Sequence variants of an antibody Fv against the GAB3 PH domain

The target was the PH domain of mouse GRB2-associated-binding protein 3 (GAB3).

Target sequence (residues unprefixed): DTVCMGWLIKSPPERKLQRYAWRKRWFVLRRGRMSGNPDVLEYYRNKHSNKPIRVIDLSECTVWKHAGPGFIRKEFQKNFVFIVKTTSRTFYLVAKTEEEMQVWVHSISQVCN

Starting Fv (heavy chain H: and light chain L:, each numbered sequentially): VH: QVQLQESGPGLVKPSETLSLTCTVSGFSAAKAVWHWVRQAPGKGLEWLGVILEKDIAYYNTPFTSRLTISVDTSKNQFSLKLSSVTAADTAVYYCARERSNSLDHWGQGTLVTVSS VL: EIVLTQSPDFQSVTPKEKVTITCRASQSVSSLVHWYQQKPDQSPKLLIKHASTLHSGIPSRFSGSGSGTDFTLTINSLEAEDAATYYCQQSYYIPSTFGQGTKLEIK

Folding the sequences together gives this model.
């Protein structure tokens, strides 16, 4: 069951140094609770891709709006950044608008238990 | 059973650094998000900061220049250092575990008094 | 900074009555408000998470509601052991913030 989907810019893995680019990905939030499957956040190269690049387990996660300055990359100073901490990794995700960011944060927080 | 235990000196002199450690048992410090919260005598709860993972911490605005929170996963501990303390920093200090955005386990608290 | 204002600051209540405590946020915090109970000389204890979800082991007489800016903690049929100070917390923004607290006493 798809809860939310759209384009987001995501941070590179921590170990890949700052020379690696932040990537625009098609994200899909899926609820699996009713079917016994885990709730997941997936991302794809584009919205027509058949196979996700990655499936992120959200069974233990925390999500926040990034509240202030001090973000690592200067080009994102005017964008809306939120943080998803999962058991495997911390993701910084960039939305185009405040409204879009709030929808993502709300939707993810609802599936994080 | 998850348990959190604060430890450190109960008395700190003005201008010095307050240093506390939270020891985690029954759960891996690497698998959760950890907070420090304090409460001055007779007052409410004041959020100090959070550490998400090694080298990723966020602090409440009044403390950004004086507060450091760190984690040592090999010792299953996380810690707080607050520099340049004054009597206003006298409080009970709590460590707490965050799961799914809420603070579901708290330490017993440790009183730190700042006095000459 | 997101300010959470609780109401009332203090309430003296009779056992078995319904008690309502409110928490108002200075801007929308979605449903990311949590309620804690703190008895004298004890650590805070989580009661309600995500505005309305009862934490494991908490009696069903406690409930929560709200979204956006207005949140409510309700105690249906107050018991003597519910005398405590209650705090709301928002976790939508970093830094997180707590309300100033609501102290409940038994008449």

All structures and binding outcomes here were computed rather than measured.

With the starting Fv as the parent sequence, L:Y93W in CDR-L3 kept predicted affinity at about baseline. The tyrosine had rested against target Lys65, and tryptophan kept that contact while also reaching Ala67. The larger ring brought no evident benefit and was not retained.

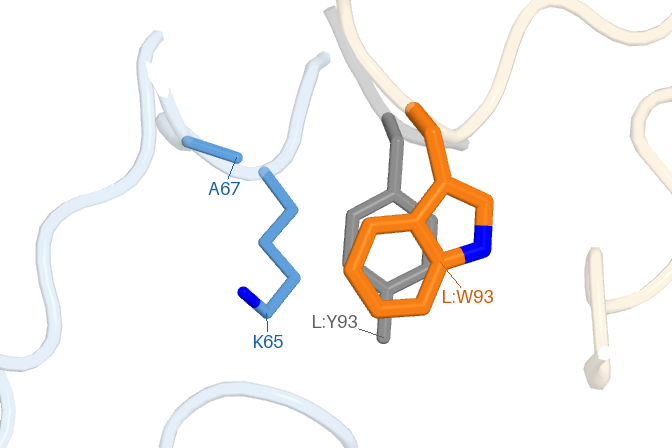
L:Y93W beside target Lys65 and Ala67, with the old side chain gray, the new one orange and target residues blue. Dashes in these pictures mark polar contacts in a single prediction; the description keeps to bonds found in a majority of the models.

In the modelled complex, L:S30Y in CDR-L1 was roughly affinity-neutral. Serine had hydrogen bonded to His106 on the target's helix, whereas tyrosine lay against Gln102, a turn away, and bonded there. Elsewhere, H:Glu98 gained a hydrogen bond to target Trp64. The trade seemed even, and serine stayed.

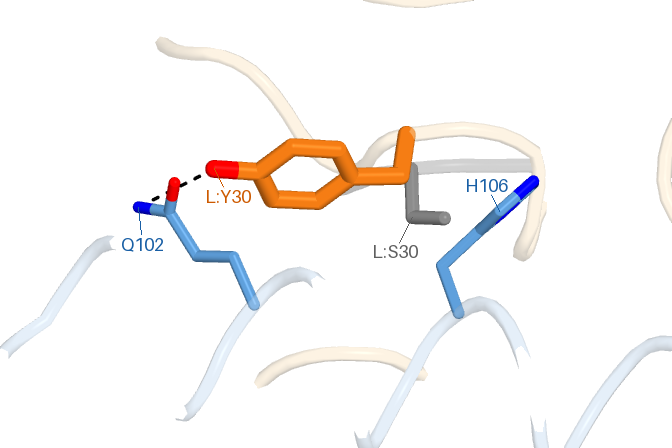
L:S30Y with target Gln102 and His106.

The L:S30G variant, built from the same parent sequence, was predicted to bind about as well. Glycine gave up the bond to target His106 and made no lasting contact, while the H:Glu98 bond to target Trp64 appeared again. The serine's bond therefore looked dispensable, though the replacement was not adopted.

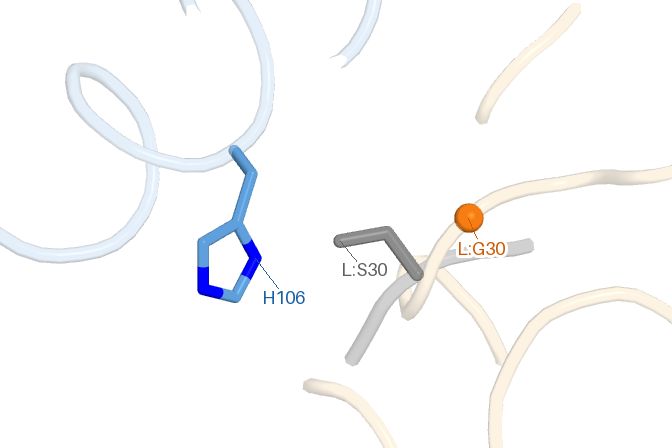
L:S30G with target His106.

The computed outcome of L:Y93S for target engagement was an improvement. Serine touched target Lys65 just as tyrosine had, so the contacts did not explain the gain. Together with the tryptophan result, it suggested that this CDR-L3 position had no need for an aromatic ring. This variant became the parent sequence.

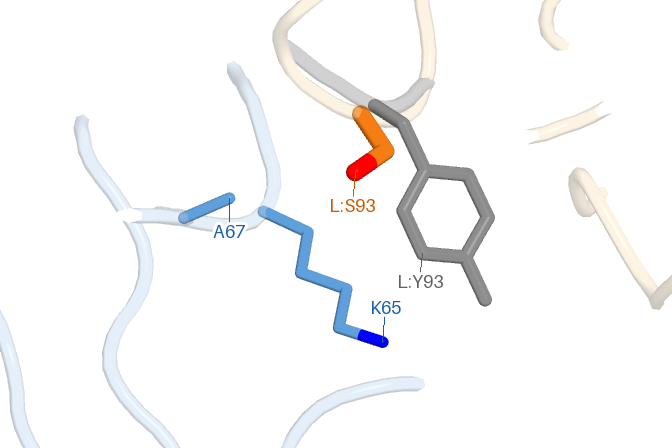
L:Y93S near target Lys65 and Ala67.

In CDR-L1, L:L32A greatly weakened predicted binding and was discarded. Leucine had sat against Ser109 on the target's helix, but alanine made no stable contact. Hydrogen bonds from L:Ser30 to target His106 and from L:Thr53 to target Asn113 also vanished, as did the contact between L:Tyr92 and target Val105, although L:Ile94 gained one with target Ala67. Leucine's bulk probably helped seat the light chain along the helix.

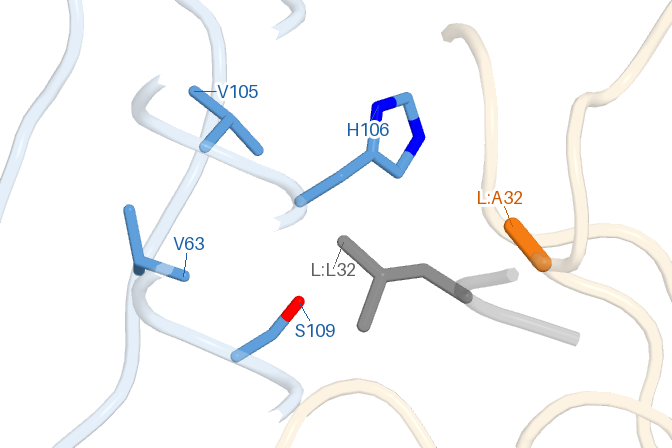
L:L32A with target Val63, Val105, His106 and Ser109.

Relative to the parent sequence, H:S100M in CDR-H3 left expected affinity near baseline. Serine's hydrogen bond to the backbone of target Cys112 gave way to methionine lying across Glu60, Cys112 and Asn113, and L:Ile94 again reached target Ala67. Broader contact may only have repaid the lost bond, and methionine was not kept.

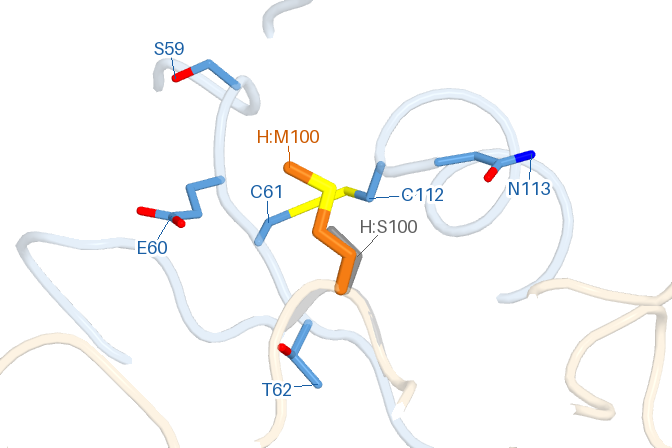
H:S100M among target residues including Glu60, Cys112 and Asn113.

For the modelled complex, H:N101L in CDR-H3 was a strongly affinity-reducing replacement. Asparagine had fitted against target Thr62 and hydrogen bonded to the backbone of Val63. With leucine, the Fv could not be placed reliably, leaving no new contacts to interpret. Leucine's side chain is similar in size but cannot hydrogen bond, so this target strand probably needed a polar partner. Asparagine stayed.

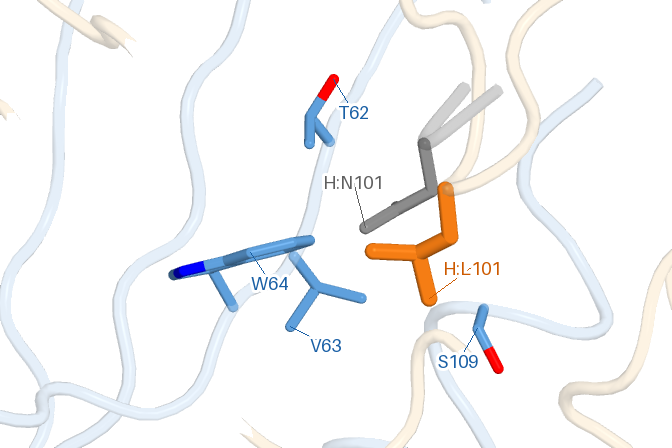
H:N101L with target Thr62, Val63, Trp64 and Ser109.

The L:H50N variant, altered in CDR-L2, was a weaker predicted binder than the parent sequence and was dropped. Histidine had leaned on target Ser109 and Asn113, while asparagine only grazed Ser109. The smaller amide apparently could not cover the end of the helix as the ring had.

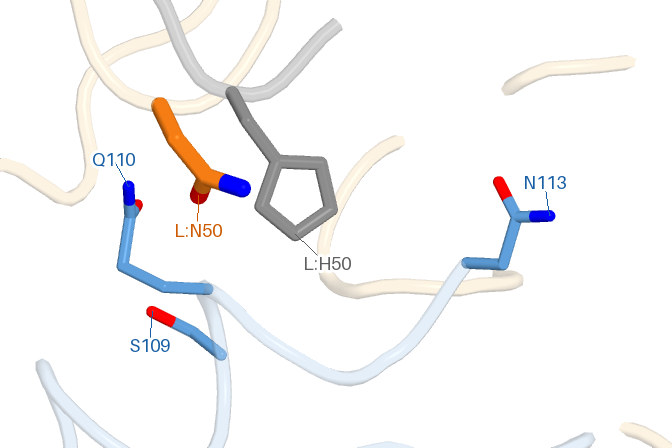
L:H50N near target Ser109, Gln110 and Asn113.

The predicted outcome of H:K31T in CDR-H1 was essentially no change. Lysine had only brushed target Glu60, and threonine made no persistent contact. Despite their opposite charges, the lysine and glutamate seemed to contribute little as a pair. The parent sequence stood.

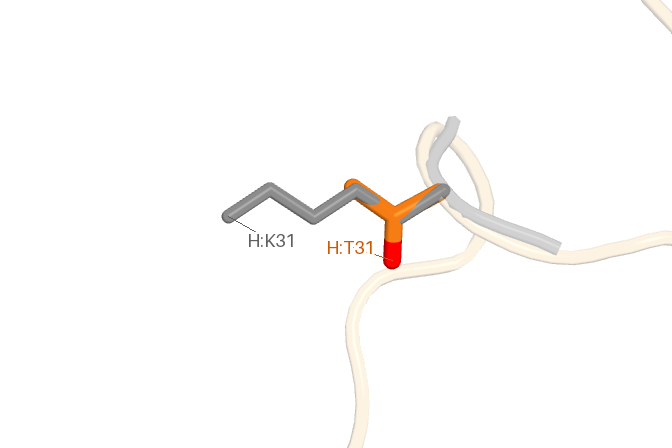
H:K31T, with no target residue close enough to be drawn.

In CDR-H3, H:E98R left modelled binding much as it was. Glutamate had hydrogen bonded to target Thr62 and nestled against it and Trp64. Arginine kept the bond and the Trp64 contact and added a bond to the Val63 backbone, while H:Asn101 gained one to Thr62. However, L:His50 lost target Ser109 and Asn113, and L:Thr53 lost its bond to Asn113. Gains on one chain may have cancelled losses on the other, and glutamate remained.

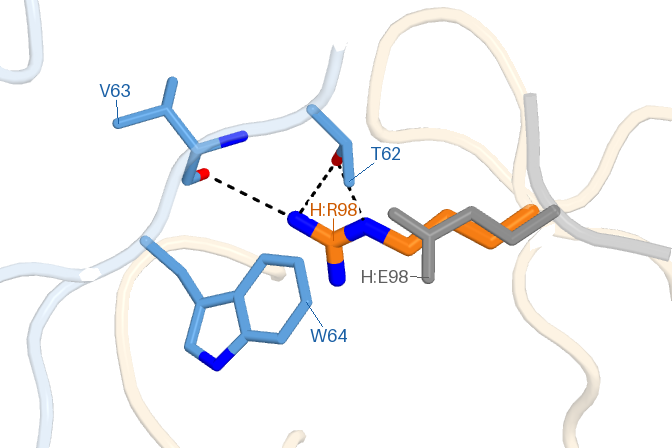
H:E98R beside target Thr62, Val63 and Trp64.

Compared with the parent sequence, H:V33E in CDR-H1 sharply lowered predicted affinity and was rejected. Valine had been tucked against target Trp64 and Lys85, whereas the glutamate variant gave no trustworthy binding arrangement. A nearby lysine might seem to invite an acid, but burying a charge beside the tryptophan ring was plausibly too costly.

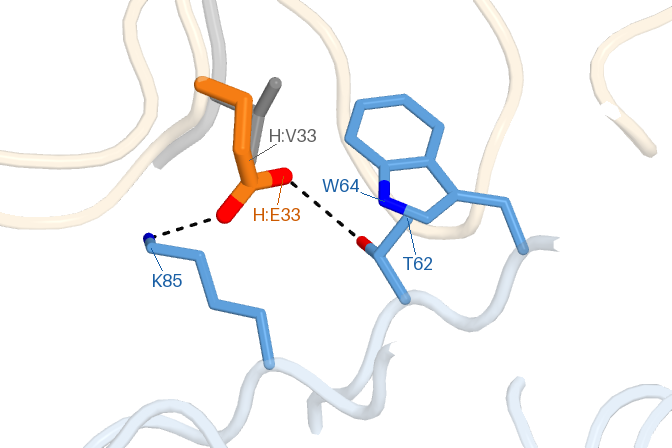
H:V33E with target Thr62, Trp64 and Lys85.

In the computed complex, H:S100R in CDR-H3 was an affinity-enhancing replacement. Where serine had bonded to the backbone of target Cys112, arginine rested against that residue, hydrogen bonded to the Ser59 backbone and formed a salt bridge with Glu60. Since methionine had offered length without benefit, the charged, hydrogen-bonding tip was the likely difference. This variant became the parent sequence.

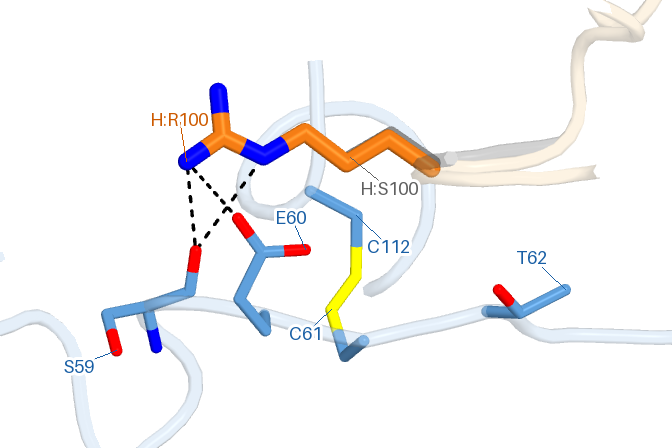
H:S100R among target residues including Ser59, Glu60 and Cys112.

The L:K49L variant, a framework replacement in that new parent sequence, was predicted to be a far weaker binder. Lysine had made only glancing contact with target Asn113, leucine held none, and H:Arg100 lost its contact with target Cys112. These small differences did not readily account for so large a drop. Lysine was retained.

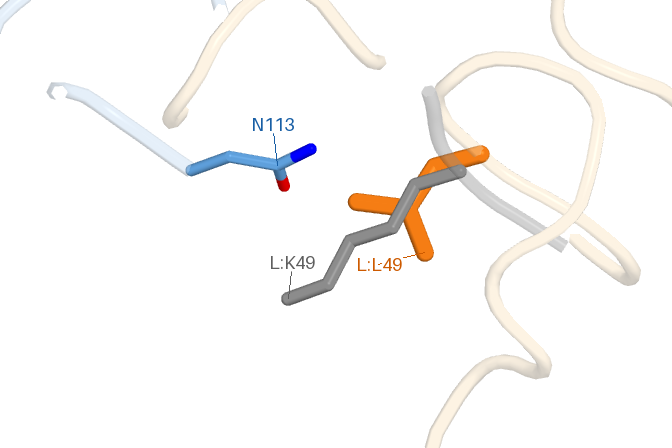
L:K49L near target Asn113.

The outcome of L:P95L for predicted binding was an improvement. This CDR-L3 proline had no consistent target contact, but leucine reached Ala67. Elsewhere, H:Ile56 met target Phe71, L:Ile94 met target His66, and the H:Arg100 backbone bonded to target Thr62, while L:Ser93 left target Lys65. Either the added hydrophobic contact or release from proline's backbone constraint could have helped. The replacement joined the parent sequence.

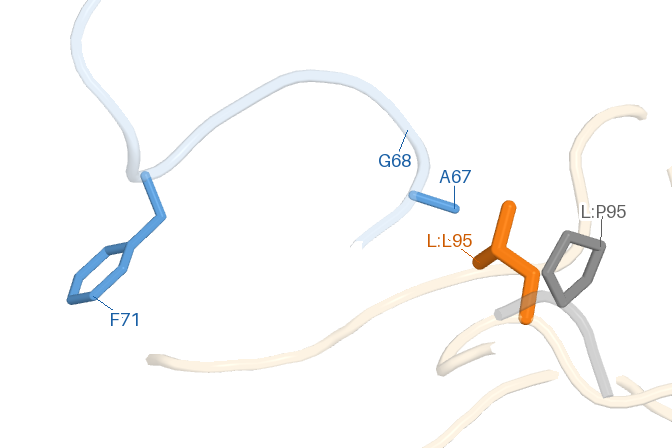
L:P95L with target Ala67, Gly68 and Phe71.

In CDR-H2, H:Y58A left expected binding about the same. Tyrosine had hydrogen bonded to target His66 and Tyr92 and pressed against His66 and Ile83, whereas alanine merely skimmed Phe71. The salt bridge from H:Asp55 to target Arg15 also went, while H:Arg100 gained a bond to the target Cys112 backbone. The contacts left this tolerance unexplained, and tyrosine stayed.

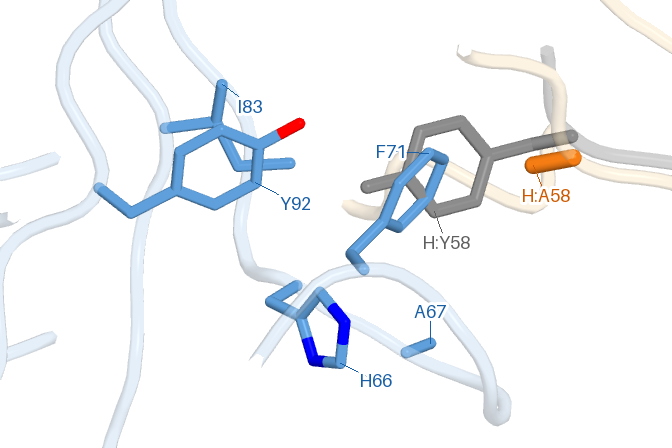
H:Y58A among target residues including His66, Phe71, Ile83 and Tyr92.

Against the parent sequence, L:I94T in CDR-L3 held predicted affinity near baseline. Isoleucine had contacted target Trp64, His66, Ala67 and Ile83, with a backbone-to-backbone hydrogen bond to Lys65. Threonine kept Trp64 and that bond, and added bonds to the Lys65 and Ala67 backbones. H:Leu52 also reached target Ile83, and H:Glu53 formed a salt bridge with target Lys85. These gains may have offset the lost packing, but threonine was not adopted.

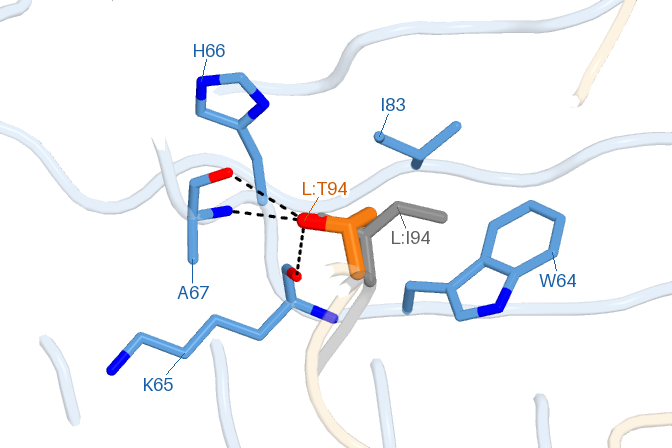
L:I94T with target Trp64, Lys65, His66, Ala67 and Ile83.

For the modelled complex, L:I94V was close to affinity-neutral. Valine preserved isoleucine's contacts and backbone bond, suggesting that the extra carbon mattered little. H:Leu52 and H:Glu53 made the same gains as with threonine, while H:Asp55 lost its salt bridge to target Arg15. Isoleucine remained.

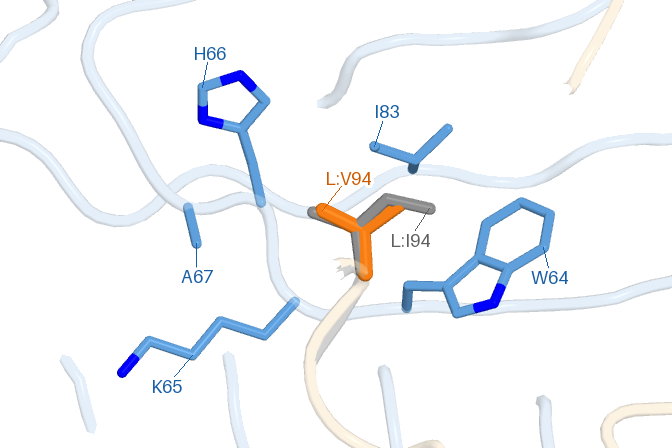
L:I94V with target Trp64, Lys65, His66, Ala67 and Ile83.

The best design overall combined L:Y93S, H:S100R and L:P95L. It was predicted to bind far better than the starting Fv, with a confidently modelled interface.

Final Fv: VH: QVQLQESGPGLVKPSETLSLTCTVSGFSAAKAVWHWVRQAPGKGLEWLGVILEKDIAYYNTPFTSRLTISVDTSKNQFSLKLSSVTAADTAVYYCARERRNSLDHWGQGTLVTVSS VL: EIVLTQSPDFQSVTPKEKVTITCRASQSVSSLVHWYQQKPDQSPKLLIKHASTLHSGIPSRFSGSGSGTDFTLTINSLEAEDAATYYCQQSYSILSTFGQGTKLEIK

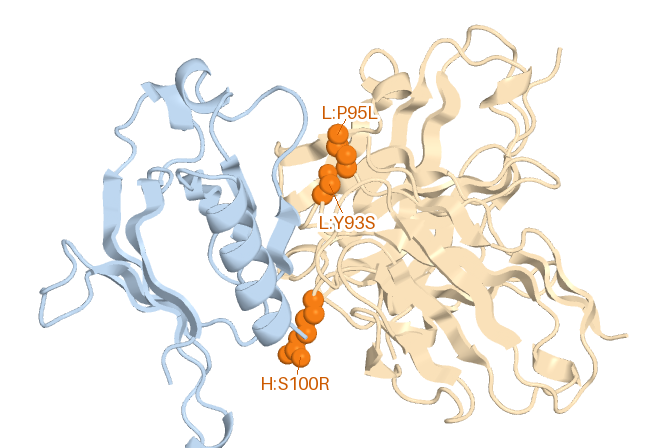
The whole final complex, with the target pale blue, the binder pale orange and the side chains changed by L:Y93S, H:S100R and L:P95L as orange spheres.

Along the target strand from Thr62 to Lys65, the predictions favored a mix of nonpolar contact and backbone hydrogen bonds. H:Val33, H:Leu52 and L:Ile94 gathered around target Trp64, the amide of H:Asn101 met the backbone of target Val63, and the backbones of L:Tyr92 and L:Ile94 paired with that of target Lys65. At the flanking loops, they favored a long, positive H:Arg100 toward target Glu60 and a hydrophobic L:Leu95 toward target Ala67, with a small L:Ser93 nearby. Around target Ser109 and Asn113, they preferred the bulk of L:Leu32 and the ring of L:His50, along with the framework residue L:Lys49.

The predictions argued against an acid in place of H:Val33, leucine in place of H:Asn101 or L:Lys49, and smaller side chains at L:Leu32 or L:His50. By contrast, L:Ser30, L:Ile94, H:Lys31, H:Tyr58 and H:Glu98 tolerated the replacements tried, so the extent of a residue's contacts was an unreliable guide to how much predicted binding depended on it.